Engineer: The target is a peptidyl-prolyl cis-trans isomerase from Pseudomonadota, with this sequence: MKLKLSLAAAMFAVASLSACGGGGNDTPTPSVYSPAALSKTDISVGTGAEAVAAKTVKVHYTGWLYNTNMANFKGTQFDSSAGKAPFTFTIGTNQVIPGFEQGVLGMRVGGKRTVVIPSSLGYGANGNSVVPPNSGLVFEMELVEVL

The starting minibinder is: QPSREYSEEELEFARLFIRLIRNNRYYRRWLRREIRRARNRRDFRRIFRGYLRYVPPSDQEELRRLWENVEGMPPEDLRRFLLEAIREAEREAQ

Modelled complex:
């Protein structure tokens, strides 16, 4: 019931824009669960080696579902490296979602950063075991090492 | 639960794989379609890499390590194994 009412109002606004454009684009309508663009905010800037393409990095992280009802947009926590070894991956090899990779780029060892990820750069329409379809994400990341 | 036909190492992969896909109907459907269409070992690696990218980071390293337990199966055996795991995941989701 509630969803149908909200979708009807949103669909009218999108339909007006599409009619003016004349060409059908497969641009998804923004959801209440996803921001429009990736953003990065340094909590602290590190002083060590920089995370750049082709480098292997070790990252501590915590991830939450994006939720506009929360002041910091941190909804349900879905994953964390807390109490575990840092997560290791090589930048530019498609080992992680694009937004995680983009979020870590430019960090320096010892730095901490909040990254807000739109669903298109996250787990997309498929989601995964712990992230629903079309979800935005909030990550806090700490760059531990650049190899 | 798989029978004694599979080794404990193969079953370790299956248990994690099932847990990861159990509650995601989109991924169960996508994986089933891709696995049915796979022709050779290279196709299975591509499907696995494509899926692994979207596994939560906390599970990626373990799933990648456990994949080594099953990737050496002959392609038709690997197809049957993975499709059986998907069926079990669907059963658990119901």
């Amino acid at each position: 019931m509630k969803l149908k009412l909200s979708l009807a109002a949103a669909m009218f606004a999108v339909a007006s824009l599409s009619a003016c454009g004349g060409g059908g684009n497969d641009t998804p309508t923004p959801s209440v669960y996803s921001p429009a663009a990736l953003s990065k905010t340094d909590i602290s800037v590190g002083t060590g080696a920089e995370a750049v393409a082709a480098k292997t990095v070790k990252v501590h992280y915590t991830g939450w579902l994006y939720n506009t009802n929360m002041a910091n947009f941190k909804g349900t926590q879905f994953d964390s490296s807390a109490g575990k070894a840092p997560f290791t991956f090589t930048i530019g090899t498609n080992q992680v979602i694009p937004g995680f990779e983009q979020g870590v780029l430019g960090m320096r060892v010892g730095g901490k950063r909040t990254v807000v990820i739109p669903s298109s750069l996250g787990y997309g329409a498929n989601g995964n075991s712990v992230v629903p379809p079309n979800s935005g994400l909030v990550f806090e990341m700490e760059l531990v090492e650049v190899l | 639960q798989p029978s004694r036909e599979y080794s404990e190492e193969e079953l370790e992969f299956a248990r994690l794989f099932i847990r990861l896909i159990r509650n995601n109907r989109y991924y169960r459907r996508w994986l089933r379609r891709e696995i049915r269409r796979a022709r050779n070992r290279r196709d299975f690696r591509r499907i696995f890499r494509g899926y692994l990218r979207y596994v939560p980071p906390s599970d990626q390293e373990e799933l990648r390590r456990l994949w080594e337990n099953v990737e050496g199966m002959p392609p038709e055996d690997l197809r049957r194994f993975l499709l059986e795991a998907i069926r079990e995941a669907e059963r658990e989701a119901q």

Analyst: All structures and outcomes here are computed rather than measured, with each effect inferred by comparing predicted interfaces.

Engineer: What does R53→Q do, in the binder's third helix?

Analyst: It makes a much poorer predicted binder. R53 lies against target N94, Q95, V96 and P98, hydrogen bonding to N94 and the backbone of V96. With glutamine there is no reliable placement on the target. The shorter, neutral side chain probably cannot match arginine's reach and hydrogen bonding.

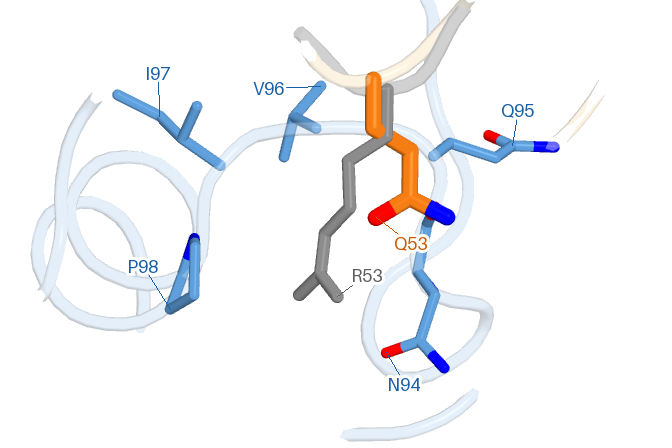
R53→Q near target N94 to P98, overlaid on the earlier pose, with the old side chain gray, the new orange and target residues blue. The close-ups each come from a single predicted structure, whose polar contacts are dashed; only those that persist from model to model count as bonds in the text.

Engineer: And R53→E, reversing the charge?

Analyst: The modelled interface deteriorates sharply, again without a dependable pose. Glutamate is shorter too, and its carboxylate cannot donate a hydrogen bond to a backbone carbonyl as arginine can. The starting design remains the baseline.

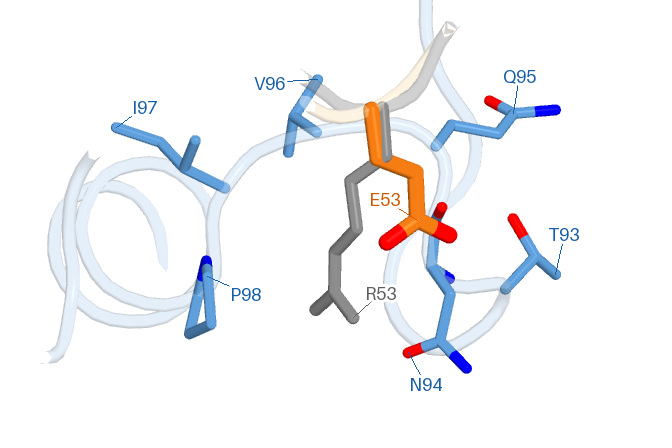
R53→E overlaid on the earlier pose, near target T93 to P98.

Engineer: How about R53→Y + P56→G, the second in the loop after that helix?

Analyst: That candidate is a far poorer predicted binder, and its position is uncertain. It gives up both the arginine and a proline that rests on target N128 and V130. Tyrosine offers bulk without arginine's flexible reach, and glycine may loosen the loop, but their effects cannot be separated.

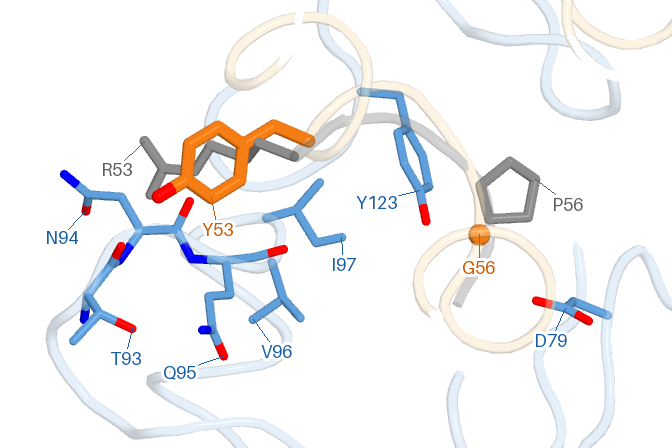
R53→Y + P56→G overlaid on the earlier pose, with target D79, T93 to I97 and Y123.

Engineer: What happens with L52→M, also in the third helix?

Analyst: The modelled interface is essentially unchanged, so the baseline stays. Leucine only grazes target Q95, and methionine does the same. Exchanging similar hydrophobic side chains seems to matter little at this edge.

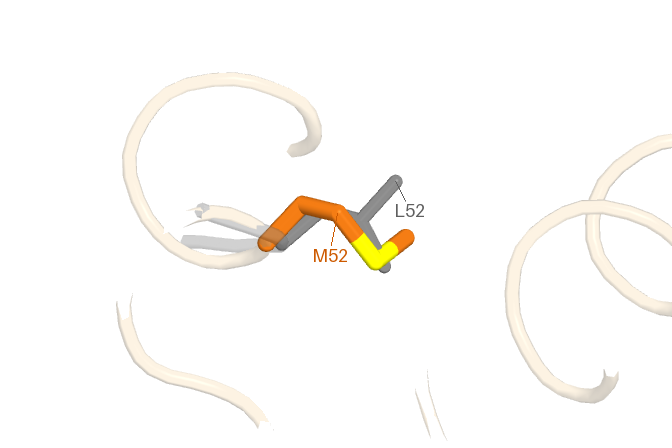
L52→M, with no target residue close enough to draw.

Engineer: What about R19→K + Y26→T, in the first and second helices?

Analyst: The result is a poorer predicted binder that cannot be placed with confidence. R19 has no consistent target contact, and lysine keeps its charge, whereas Y26 leans on target N126. Losing that ring is the likelier cause, though the pair does not isolate it.

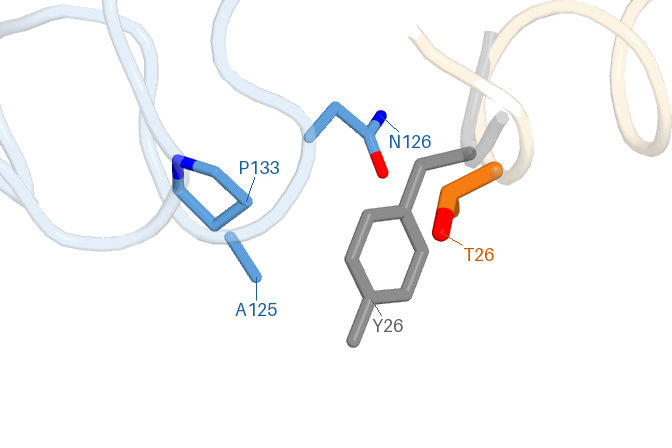
Y26→T overlaid on the earlier pose, near target A125, N126 and P133.

Engineer: How does L52→V + P74→E + R80→E + I86→V fare? Position 74 is in a loop, and 80 and 86 are in the fifth helix.

Analyst: The modelled interface improves, and this becomes the baseline. Valine loses leucine's faint touch on target Q95, and the other three positions have no lasting contact before or after. Elsewhere, binder R64 gains a hydrogen bond to the backbone of Q95. The benefit may be indirect, and no single substitution can take the credit.

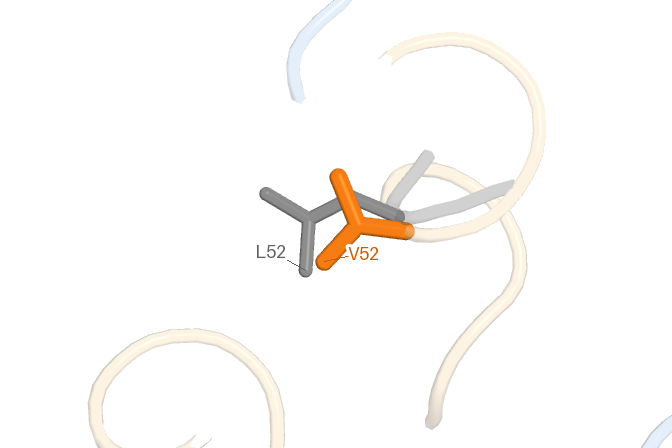
L52→V, with no target residue within drawing range.

Engineer: And L31→F, in the second helix?

Analyst: It gives a better predicted binder and is carried forward. Neither leucine nor phenylalanine holds a contact with the target, so the contacts do not explain the gain. The larger ring might fill space within the binder and steady its helices.

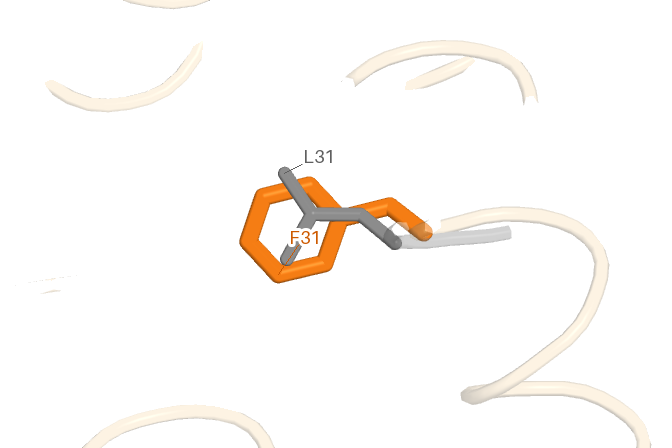
L31→F, with no target residue near enough to show.

Engineer: What comes of R15→Y + Y54→A, in the first and third helices?

Analyst: A large deterioration of the modelled interface, leaving no trustworthy pose. In this baseline, R15 touches target M11 and V14. Y54 nestles against target I97 and Y123 while its backbone hydrogen bonds to N128. Alanine would leave that hydrophobic patch largely uncovered, although the change at 15 may contribute.

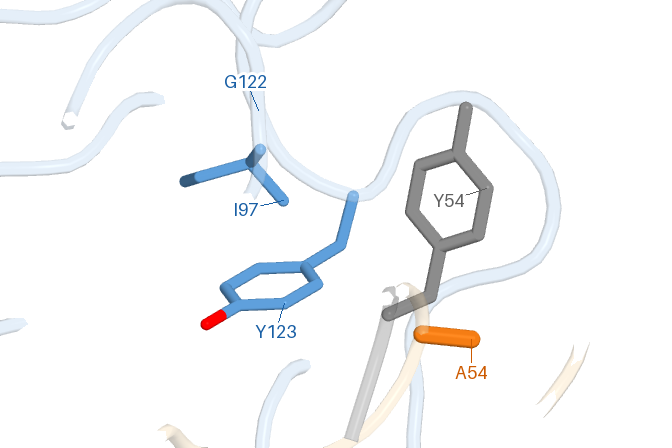
Y54→A overlaid on the earlier pose, beside target I97, G122 and Y123.

Engineer: What does Y26→S do by itself?

Analyst: It yields a much poorer predicted binder. Tyrosine lies against target N126, but serine hardly reaches it. Binder E61 picks up contact with target F87 and a hydrogen bond to the backbone of T88, without making up the loss. Serine and the earlier threonine both keep a hydroxyl, which suggests that the ring's broad surface is what matters.

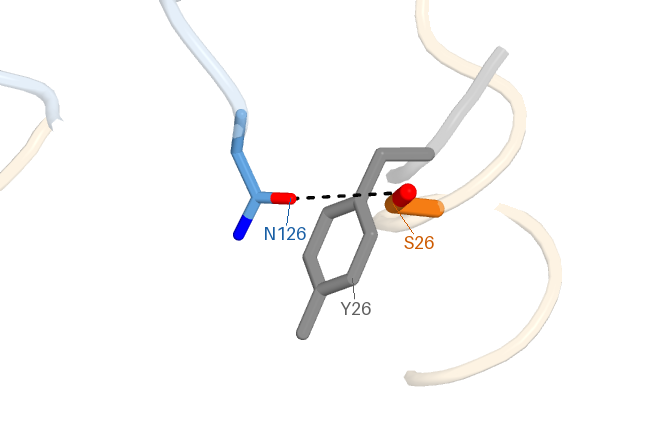
Y26→S beside target N126.

Engineer: And E5→V + Y54→L, the first in the binder's opening loop?

Analyst: The modelled interface deteriorates greatly, with no credible placement. Valine replaces a glutamate that touches target K4 and L5. Leucine is hydrophobic but lacks tyrosine's flat ring, so it may fit poorly against target I97 and Y123. That agrees with the alanine candidate, though neither changes Y54 alone.

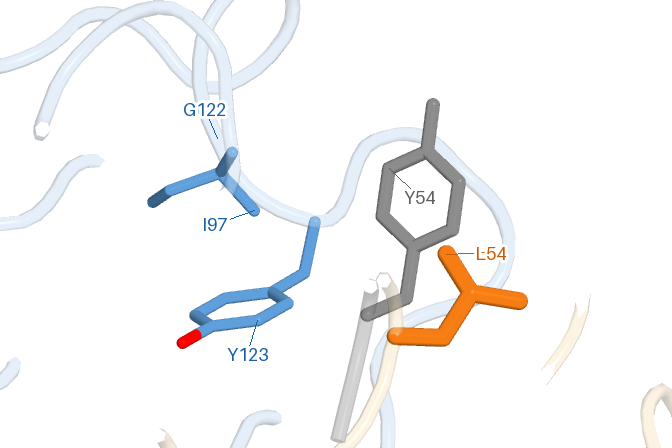
Y54→L overlaid on the earlier pose, next to target I97, G122 and Y123.

Engineer: What about R19→Q + L20→T + Q60→K + E88→D, across the first, fourth and fifth helices?

Analyst: This is a far poorer predicted binder. Positions 19 and 20 skim target S129 before and after. K60 keeps glutamine's contact with target F87 and hydrogen bond to the Q95 backbone, and adds V96. The shorter D88 leaves target M11 and only brushes L5 and S6. The pose moves, and binder E5, Y6 and L11 lose contacts with target K4, L5 and L7. Those losses may outweigh the added contact, but the responsible substitution is unclear.

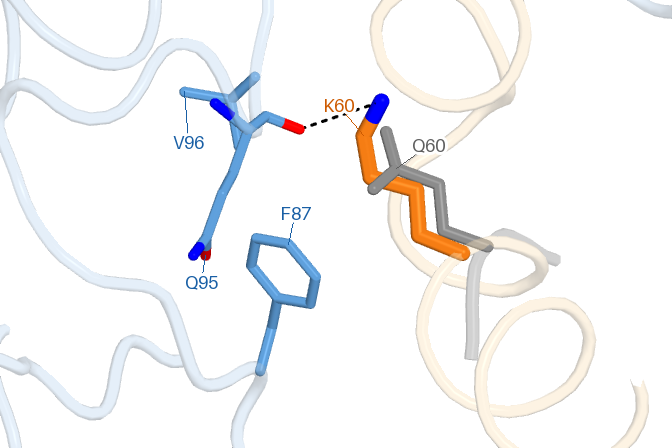
Q60→K with target F87, Q95 and V96.

Engineer: How does Y27→L + P57→F + S58→Y + E88→R turn out? Position 27 is in the second helix, and 57 and 58 begin the fourth.

Analyst: The modelled interface deteriorates severely, and no pose is convincing. In the baseline, binder Y27 meets target N126, P57 sits against Y61 and F87, and E88 touches M11. Binder S58 hydrogen bonds to target D79 and, through its backbone, to both Y61 and D79. Two large rings could crowd this close-fitting spot, but all four substitutions disturb contacts.

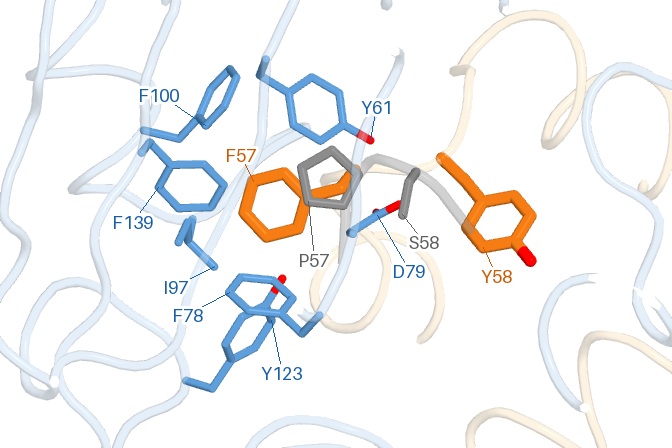
P57→F + S58→Y among target Y61, F78, D79, I97, F100, Y123 and F139.

Engineer: What is the effect of F17→L + E68→R, in the first and fourth helices?

Analyst: The pair makes a better predicted binder and becomes the baseline. Neither position keeps a target contact in either form. Binder E61 regains its contact with target F87 and its hydrogen bond to the T88 backbone, while binder R15 leaves target M11. Altered packing or charge within the binder may help seat the fourth helix, with each substitution's share unknown.

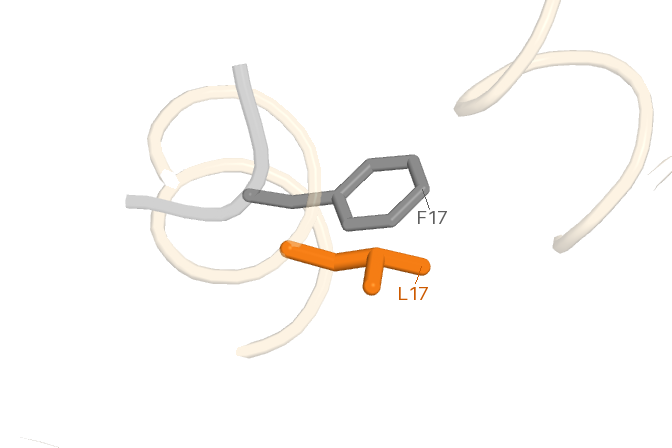
F17→L, with no target residue close enough to appear.

Engineer: And P56→F alone?

Analyst: Predicted to be a much poorer binder, it has no well-defined pose. Proline fits against target N128 and V130 and restricts the binder's backbone between the third and fourth helices. Phenylalanine, like glycine earlier, removes that restraint, so the compact, rigid ring probably matters more than hydrophobic bulk.

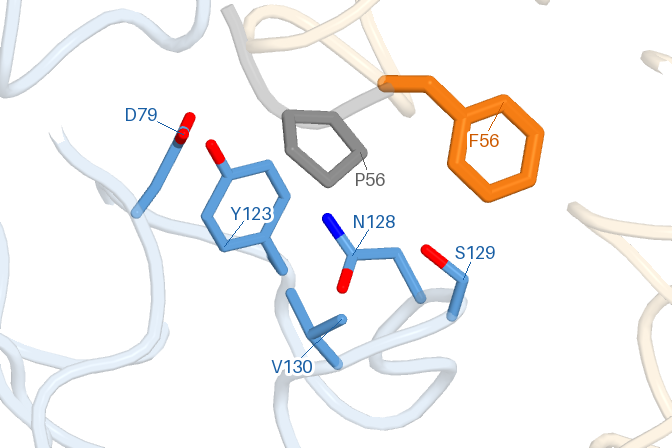
P56→F overlaid on the earlier pose, near target D79, Y123, N128, S129 and V130.

Engineer: What happens with P57→F + Q60→R, both in the fourth helix?

Analyst: The modelled interface deteriorates. F57 keeps target Y61 and F87, reaches V96, F100 and F139, and makes a backbone hydrogen bond to D79. R60 retains glutamine's contacts. However, the binder shifts: its Y27 leaves target N126, and its R53 stops packing against Q95 and V96, though it gains a hydrogen bond to N94. Filling the aromatic pocket more deeply may come at the expense of neighbouring contacts.

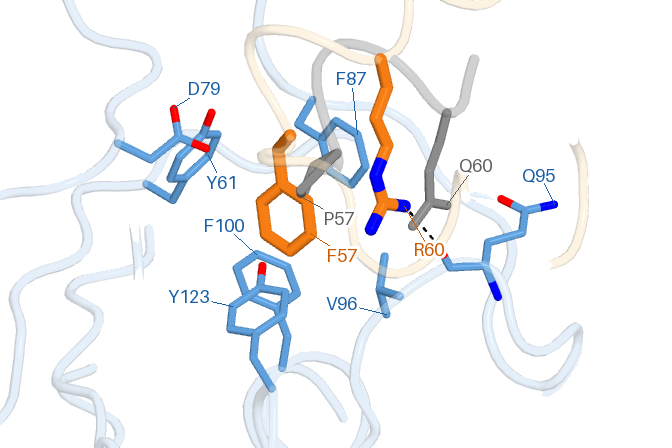
P57→F + Q60→R with target Y61, D79, F87, Q95, V96, F100 and Y123.

Engineer: How about E8→A, in the first helix?

Analyst: As a predicted binder it is about level with the baseline, which stays. Glutamate touches target L3, alanine loses that contact, and the pose moves. The contact appears dispensable.

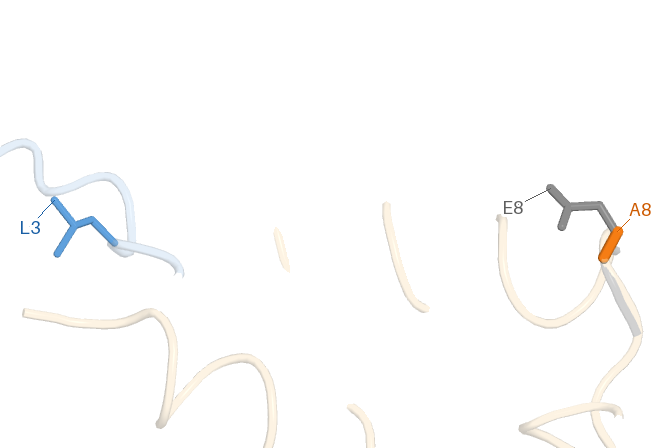
E8→A near target L3.

Engineer: And Y6→F, in the opening loop?

Analyst: There is no appreciable change in the modelled interface, and it is not kept. Tyrosine just grazes target L3, while phenylalanine settles against L7 in a shifted pose. The hydroxyl seems unnecessary, and the new hydrophobic contact brings no net gain.

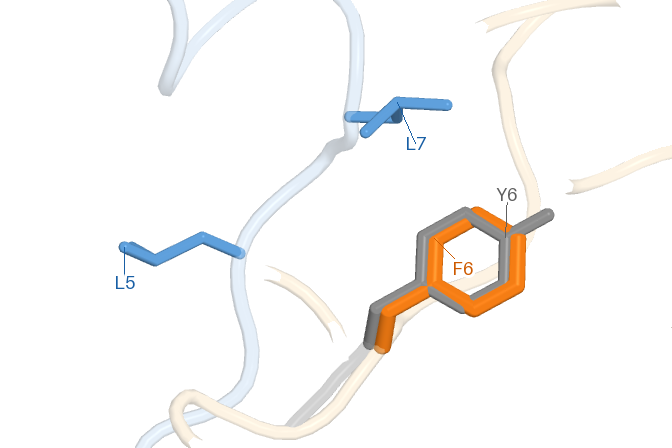
Y6→F near target L5 and L7.

Engineer: What does R15→K + Y27→F do?

Analyst: It produces a poorer predicted binder. K15 reaches target M11 and V14, where this baseline's arginine has no regular contact, and binder L11 also gains M11. But F27 loses tyrosine's packing on target N126 and only glances off G127. The hydroxyl may help hold the ring against this polar loop, although the substitutions are not separated.

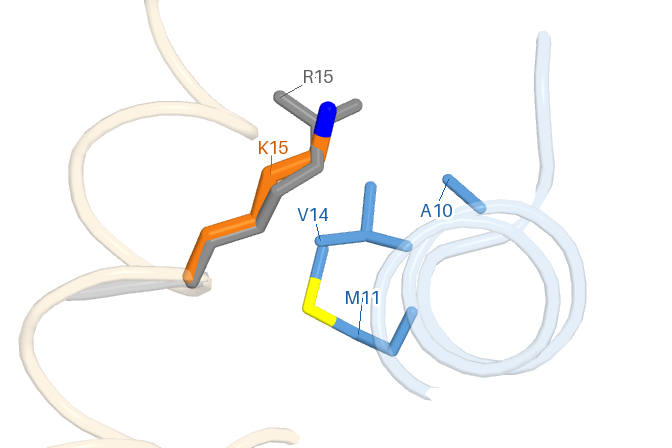
R15→K beside target A10, M11 and V14.

Engineer: Which design comes out best overall?

Analyst: The one carrying F17→L + L31→F + L52→V + E68→R + P74→E + R80→E + I86→V, a far better predicted binder than the start, with a confidently modelled interface. Its sequence is: QPSREYSEEELEFARLLIRLIRNNRYYRRWFRREIRRARNRRDFRRIFRGYVRYVPPSDQEELRRLWRNVEGMEPEDLREFLLEAVREAEREAQ

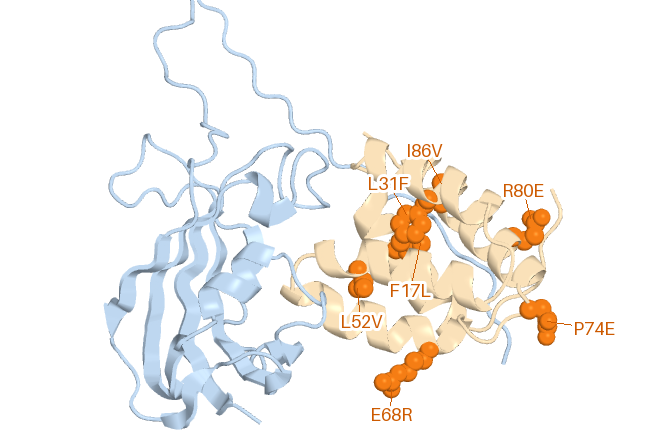
The final complex, with the target pale blue, the binder pale orange and side chains that differ from the start as orange spheres.

Engineer: So what does this target want from a binder?

Analyst: The predictions favor keeping the central contacts intact. At binder position 53, that means a long, hydrogen-bonding arginine along target N94 to V96. They favor tyrosine at 54 against target I97 and Y123, and compact prolines at 56, against N128 and V130, and at 57, against Y61 and F87. A small, polar S58 pairs with target D79. The evidence is firmest for 53 and 56, since 54, 57 and 58 change only in combinations.

On one flank, binder Y26 and Y27 cover target N126 while N24 hydrogen bonds to its backbone. On the other, binder Q60 and E61 lie against target F87, and these two and R64 supply polar groups for the backbone of Q95 and T88.

The predictions argue against shortening R53, shrinking the contacting tyrosines or replacing the prolines with larger rings. Extra contacts with the target's N-terminal stretch bring no clear reward. All the retained substitutions lie at positions without steady target contact in the final design, so the favored approach is to preserve the contacting side chains and adjust the scaffold around them.